Q: What is the target, and where does the binder sit on it?

A: It is a bacterial ASCH domain-containing protein. The site spans strands, loops and helices, and mixes charged, polar and hydrophobic side chains. All structures and binding effects here are computed, not measured.

Q: The target sequence is: MRVMRIRRPSYDAIMAGQKTLEVRVGYDHIKRYQGGEVIQLETSGASATLRIKAIRTYANFEEMLAVEEWQKIAPDAGDASTALRLIREIYPPEKEALGVYVFEVEPVTD

The starting 84-residue minibinder is: MSEEIKKDFLKILKFAQKHPNATNPEMKKFMSKVVKKKYGLTDKQIDKLLEIFFDSLGPAIDYPPPKILDKAIKKFADYIKKNR

The predicted pose of the binder on its target:
């Protein structure tokens, strides 16, 4: 089972149903995920099982935010420009250039 | 001391990057191999170092920007210095 690591606030937002979209860039291990796959979401001191409902790809973060709801990516950001700034703090332009991957996820209810 | 701990942190980071599906127990095993005996740490202290490592890096673990990386190393080193 693949493992996706995340910071605790994002983990909590996924488990509360506020966040349904996780943004990554096209590292080799990110490209191996499949739609429908069941994965382990891990953070410090907690883990949960998620299903990947869909994977969507974009050339860059701006194209992604023109399509995706920023509120489902970063519910506490307050606006789309803040969500973009937070994403860019994680992924510099040379990593954004690898391609943007949006994982639509849901907790496994069982 | 700080430079040696930084080298150890980077070794652990490289392992995590090479093994993106490593579970918490597998990461604990590797981190323990690198730092537990060297700095005289307990299993509970290794658990805390794992928390610091993952909470500081999060999804940035694959390629941490300098600001995130430097902060993560500082927290890791400060904990070891205080608890050895």

Each step mutates the template, meaning the best binder so far. The first makes E51N and P59E. Glu51 in helix 3 rests against target Ser44, and loop residue Pro59 against target Arg24 and Ile90. Which way does binding change, if at all?

A: Predicted binding improves, and this becomes the template. Asn51 stays against Ser44. Glu59 keeps proline's contacts and adds a salt bridge to target Arg7 and a hydrogen bond to its backbone. These plausibly outweigh repulsion from nearby target Glu22, though neither mutation is tested alone.

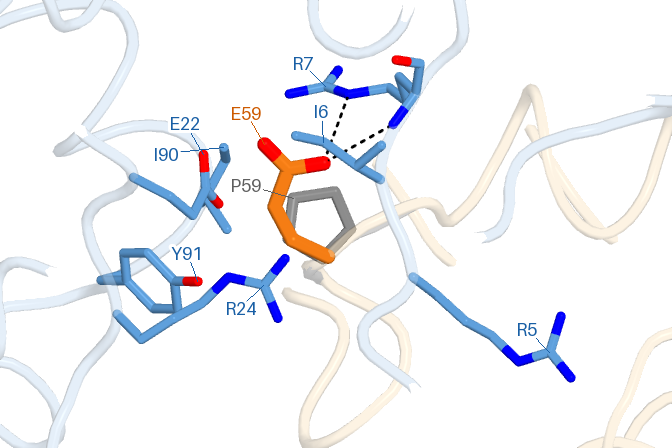
P59E near target Arg7, Glu22, Arg24 and Ile90, with the old side chain gray, the new one orange and target residues blue. Dashes in these pictures mark polar contacts in a single prediction; the text follows the consensus of the predictions, so the two can differ.

Q: E59S replaces that Arg7 partner with serine. Gain, loss or no change?

A: A predicted loss, so Glu59 stays. Serine touches only target Arg24, probably lacking the reach and charge to engage Arg7.

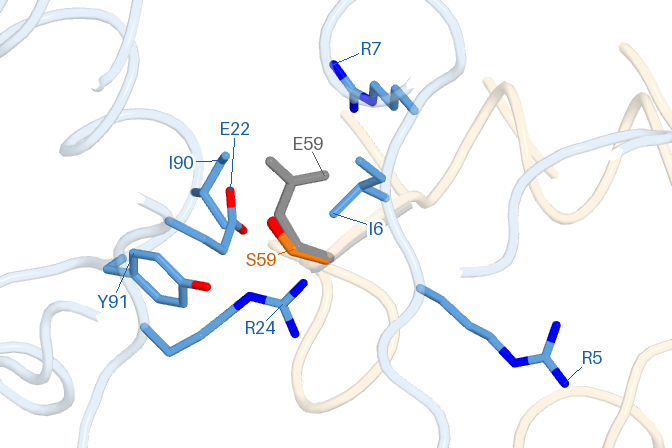
E59S near target Arg7, Arg24 and Ile90.

Q: Next come N21V, M27Q and D62L. Loop residue Asn21 lies against target Arg2 and hydrogen-bonds to the target's Val3 backbone. Met27 in helix 2 grazes target Arg5, while loop residue Asp62 contacts target Tyr27 and His29, hydrogen-bonding to the latter. Could these mutations tighten the hold?

A: No, the predicted hold is far looser, and the template stands. The binder cannot be placed reliably, so no contacts explain the loss or single out a mutation.

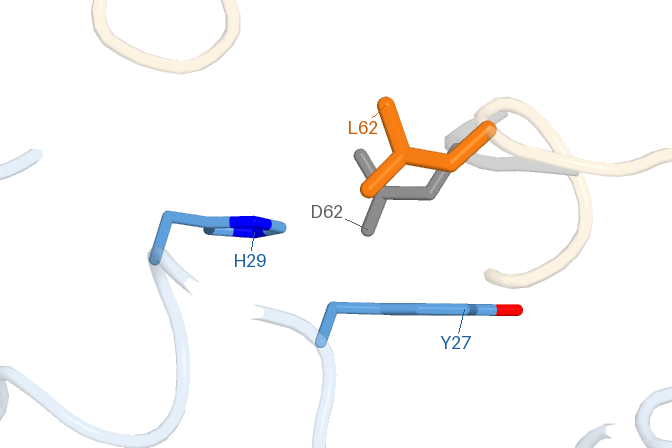
D62L near target Tyr27 and His29.

Q: Consider H19N, N24W and N51E. Loop residue His19 has no stable contact, and Asn51 touches target Ser44. Asn24 in helix 2 hydrogen-bonds to target Arg5, to the target's Thr43 backbone and, through its own backbone, to target Glu42. In what direction, if any, does binding move?

A: Downward in the prediction, so none is kept. Trp24 lies against Thr43 and Ser44 but retains only the hydrogen bond to Glu42. Glu51 still touches Ser44. The backbones of binder Asn19 and Pro20 bond to Arg5, while Glu59 loses its bond to the target's Arg7 backbone. Losing Asn24's side-chain bonds may contribute.

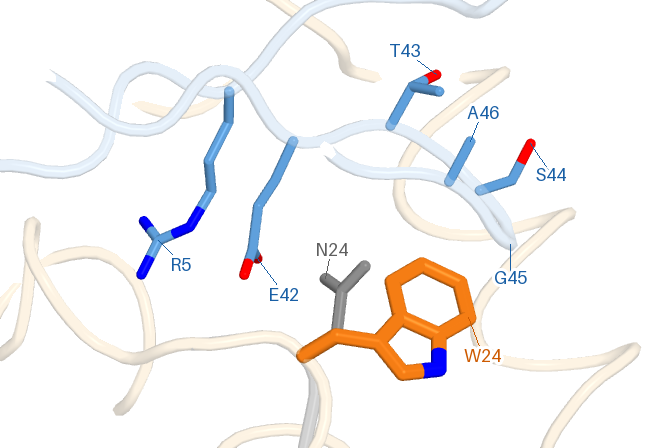
N24W near target Arg5, Glu42, Thr43 and Ser44.

Q: N21D puts a negative charge on the residue facing target Arg2 and Val3. Does it retain, exceed or fall short of the template's binding?

A: It is predicted to retain it, and is not adopted. Aspartate makes the same contacts, probably because its shape is so close to asparagine's.

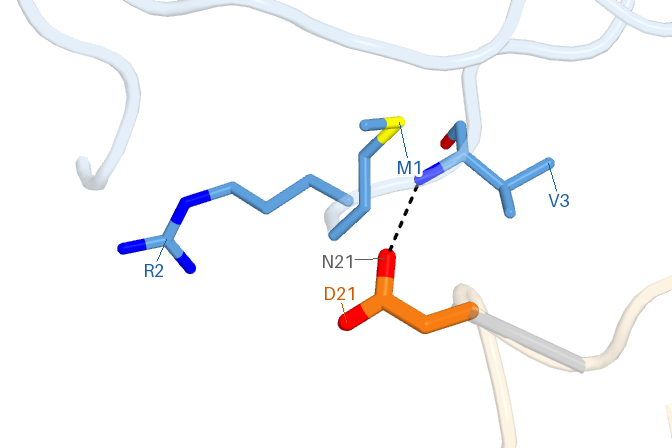
N21D near target Arg2 and Val3.

Q: Loop residue Tyr63 leans on target Tyr27 and Lys95. How would you describe the impact of Y63F?

A: Most likely negligible, by the prediction, so tyrosine stays. Phe63 keeps the Lys95 contact but loses Tyr27, suggesting that the hydroxyl adds little.

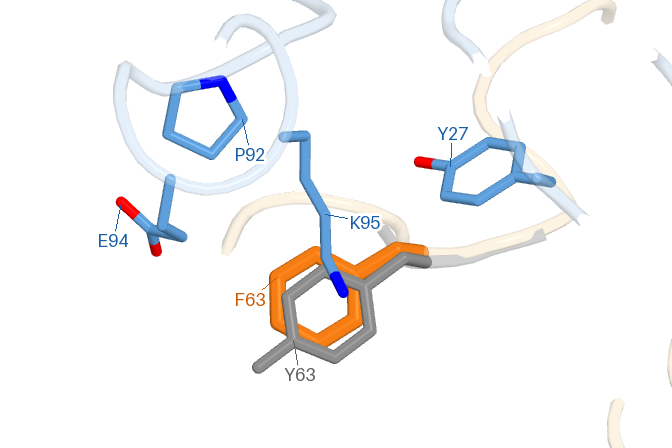
Y63F near target Tyr27 and Lys95.

Q: N24D alters the asparagine bonded to target Arg5, Glu42 and Thr43. What is the direction of any change?

A: Predicted binding deteriorates sharply, and Asn24 stays. Aspartate forms a salt bridge with Arg5 but loses the bonds to Glu42 and Thr43. Its negative charge sits beside Glu42, which likely repels it.

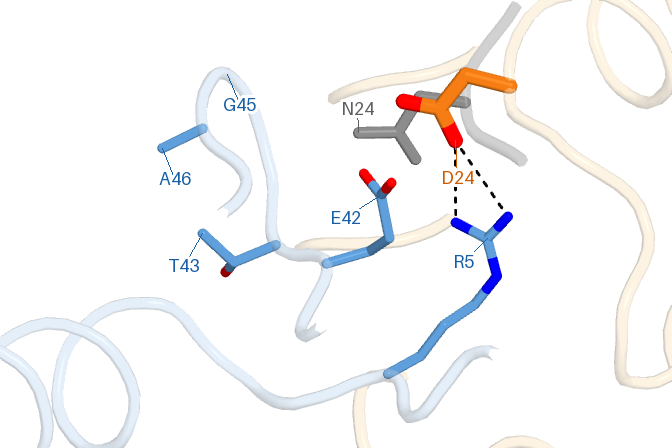
N24D near target Arg5, Glu42 and Thr43.

Q: N21R returns to the asparagine beside target Arg2 and Val3. Gain, loss or no change?

A: A large predicted loss, leaving the template unchanged. The bond to Val3 disappears and Arg21 brings positive charge close to Arg2, both probably unfavorable.

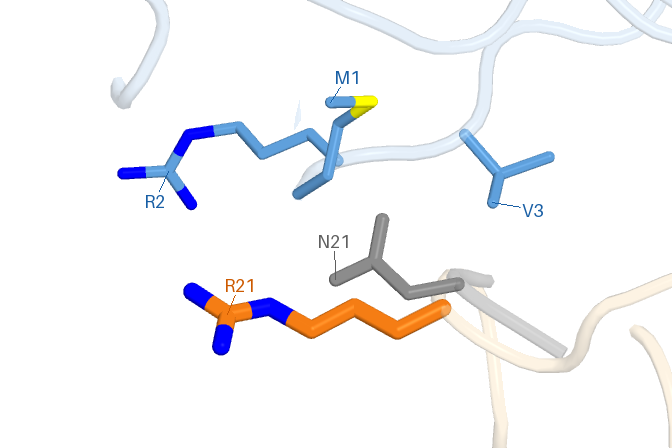
N21R near target Arg2 and Val3.

Q: This step combines F54I, D62Y and I80V. Phe54 in helix 3 touches target Arg5, Asp62 meets target Tyr27 and His29, and Ile80 in helix 4 has no lasting contact. Could the hold tighten?

A: Yes, a tighter hold is predicted, and all three enter the template. Ile54 touches target Thr43 and Ser44 as well as Arg5. Tyr62 lies against Tyr27 and His29 without aspartate's hydrogen bond, and Val80 remains off the interface. Better packing at 54 or 62 may be responsible, but their shares are unknown.

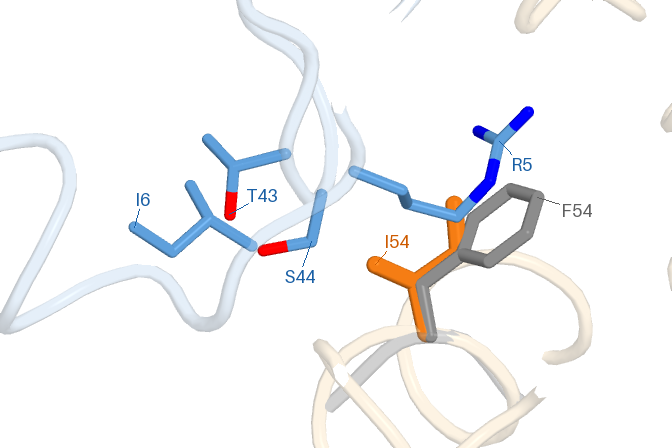
F54I near target Arg5, Thr43 and Ser44.

Q: Now N24K, Q45N and P65Q. Asn24 bonds to target Arg5, Glu42 and Thr43, Gln45 in helix 3 has no stable contact, and loop residue Pro65 brushes target Glu89, Ile90 and Pro92. Where, if anywhere, does binding move?

A: Downward, as computed, so all are dropped. Lys24 bonds to the backbones of target Thr43 and Ala46 but loses the bonds to Arg5 and Glu42, and Ile54 leaves target Ser44. Asn45 remains out of contact. Gln65 bonds to the backbones of target Arg88 and Glu89, and binder Pro20 and Tyr63 also gain hydrogen bonds. Disruption at 24 may outweigh these additions.

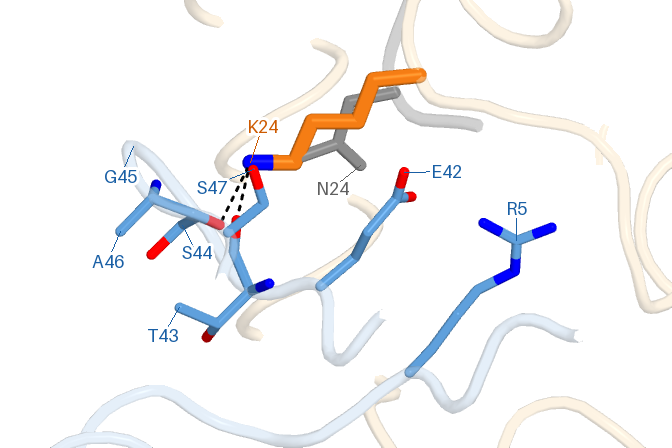
N24K near target Arg5, Glu42, Thr43 and Ala46.

Q: N21D comes up again, with Asn21 still facing target Arg2 and Val3. Does it match, exceed or fall short of the newer template?

A: It matches it in predicted binding, and is not kept. Both contacts survive, again suggesting that shape matters here.

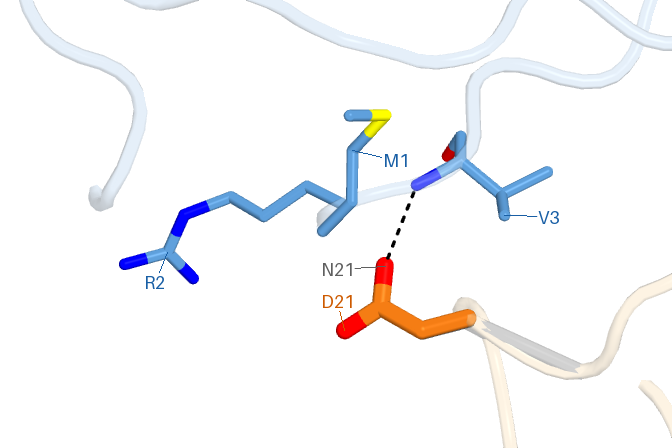
N21D beside target Met1, Arg2 and Val3.

Q: Loop residue Ile61 only skims target Arg5. What is the impact of I61D?

A: Most likely negative, by the prediction, so Ile61 stays. Asp61 forms a salt bridge with target Arg24, touches target Tyr27 and hydrogen-bonds to target His29. Binder Glu59 and Tyr62 gain contacts too, but Asn51 loses a bond to the target's Gly45 backbone and Ile54 leaves target Ser44. The new pairing may pull helix 3 out of place.

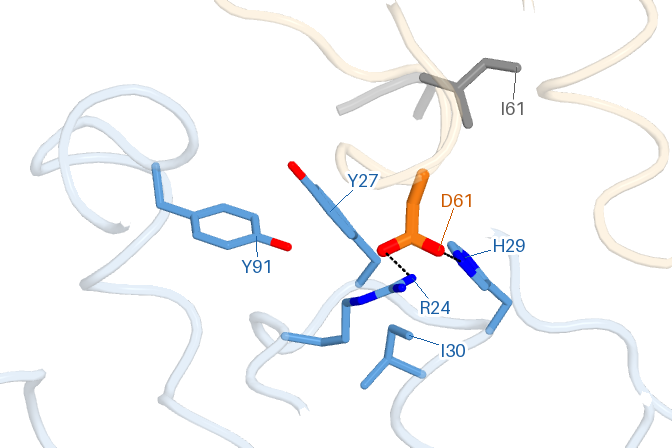
I61D near target Arg24, Tyr27 and His29, with the old binder overlaid on the new pose.

Q: N21D now accompanies E59L. Asn21 meets target Arg2 and Val3, while Glu59 pairs with target Arg7 and touches target Arg24 and Ile90. Which way does any change go?

A: Modelled binding deteriorates greatly, and neither is kept. Asp21 adds a salt bridge to target Arg32. Leu59 touches target Ile6 and Ile90 but cannot pair with Arg7, although binder Asp55's backbone now bonds to that arginine. Since N21D alone is neutral, losing Glu59 is the likely cause.

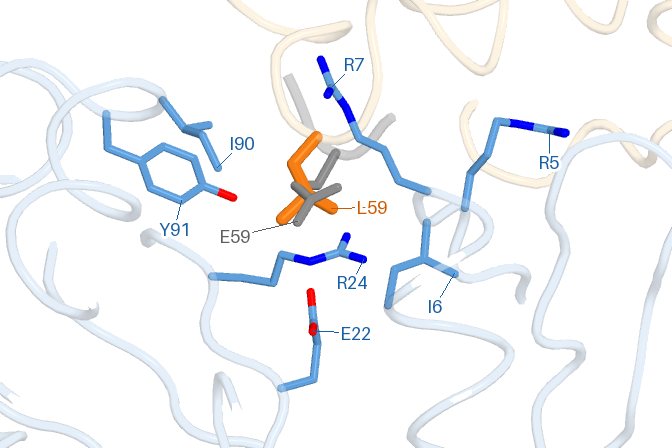
E59L near target Ile6, Arg7, Arg24 and Ile90.

Q: I61Q replaces the isoleucine that skims target Arg5. Gain, loss or no change?

A: A predicted gain, making this the template. Gln61 lies against Arg5 and hydrogen-bonds to it. Its neutral amide can accept a bond from arginine, apparently without the rearrangement seen with aspartate.

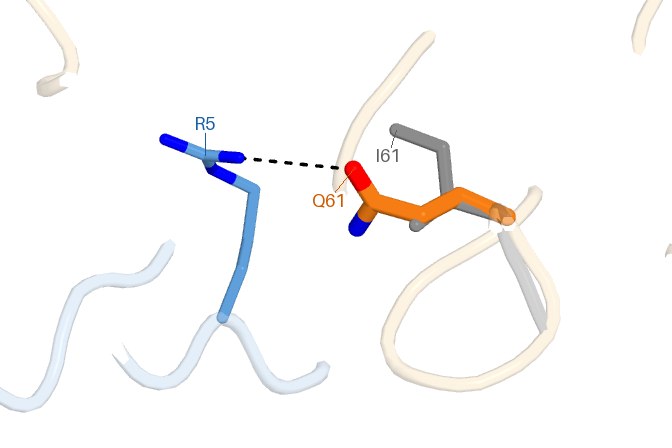
I61Q near target Arg5.

Q: Ile68 in helix 4 lightly touches target Glu89. Could I68Q tighten the hold?

A: No, the predicted hold stays similar, and Ile68 remains. Gln68 bonds to target Arg7 and the Glu89 backbone. Binder Leu57 and Tyr63 gain contacts, though Tyr63 leaves target Tyr27. The new bonds may merely repay the cost of displacing water.

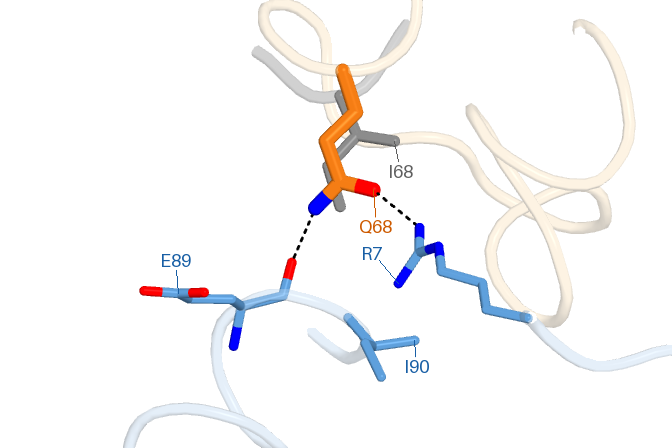
I68Q near target Arg7, Glu89 and Ile90.

Q: Loop residue Ala22 hydrogen-bonds through its backbone to target Arg5. In what direction, if any, does A22I move binding?

A: Predicted binding stays put, as does the template. The backbone bond persists, presumably indifferent to the side chain. Binder Gln61 loses its hydrogen bond to Arg5, so that bond alone may not explain glutamine's advantage.

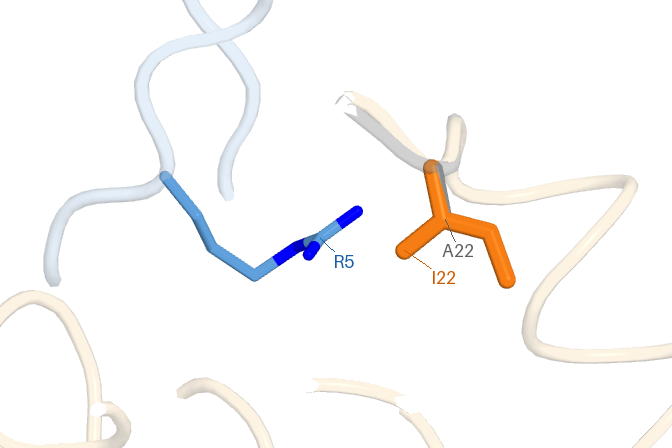
A22I near target Arg5.

Q: Tyr63 rests on target Tyr27 and Lys95. Does Y63D retain, exceed or fall short of the template's binding?

A: It is expected to retain it, and is not adopted. Asp63 keeps both contacts and adds a salt bridge with Lys95, which perhaps just offsets losing the ring.

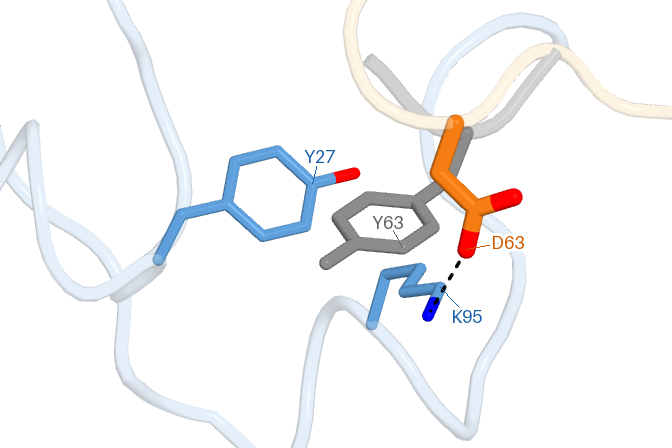
Y63D near target Tyr27 and Lys95.

Q: Take N21A with G58S. Asn21 engages target Arg2 and Val3, and loop residue Gly58 grazes target Arg5, Ile6 and Arg7. How would you describe the impact?

A: Most likely strongly negative, by the prediction, so the template stands. Ala21 loses the Arg2 contact and the Val3 bond. Ser58 bonds to the Ile6 and Arg7 backbones, and binder Glu59 and Gln61 gain contacts, but Asn51 loses its bond to target Gly45 and Ile54 leaves target Arg5 and Ser44. A lost anchor at 21, crowding at 58 or both could be responsible.

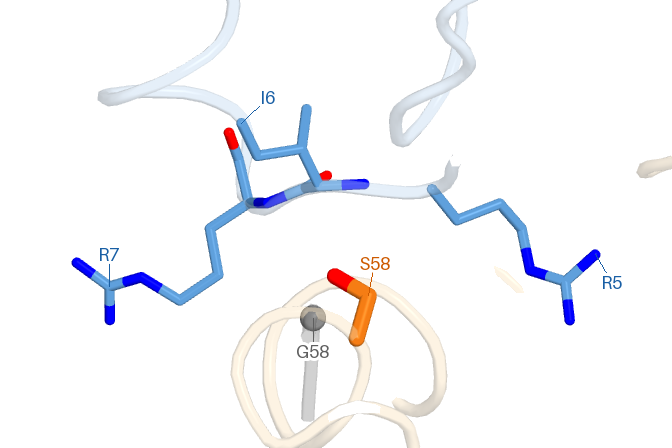
G58S near target Arg5, Ile6 and Arg7.

Q: Which design is best overall?

A: The one carrying E51N, F54I, P59E, I61Q, D62Y and I80V. Its predicted binding is far better than the starting design's, and its interface is modelled with confidence.

Its sequence is: MSEEIKKDFLKILKFAQKHPNATNPEMKKFMSKVVKKKYGLTDKQIDKLLNIFIDSLGEAQYYPPPKILDKAIKKFADYVKKNR

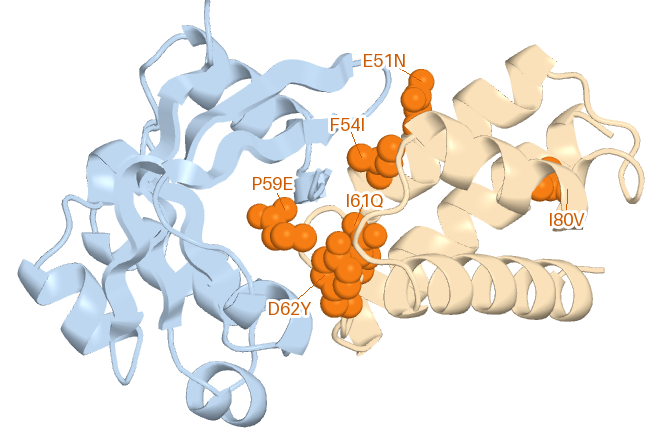
The final complex, with the target pale blue, the binder pale orange and side chains that differ from the start as orange spheres.

Q: What does this target want from a binder?

A: The predictions favor glutamate at binder position 59, pairing with target Arg7, and asparagine at 24, bonding to target Glu42 and Thr43. They favor asparagine or aspartate at 21 for the target's Val3 backbone, and glutamine at 61 against target Arg5. Binder Asn51, Ile54 and Asp55 cover the target's Thr43 to Gly45 stretch, and Tyr62 meets target Tyr27 and His29, though none of these is tested alone. Binder positions 22, 63 and 68 tolerate the substitutions tried.

The predictions disfavor positive charge at 21, negative charge at 24 or 61, and serine or leucine at 59. Large side chains at 24 are also suspect, though they appear only in combinations. Extra hydrogen bonds and salt bridges often bring no predicted benefit, especially when existing contacts are lost along the way.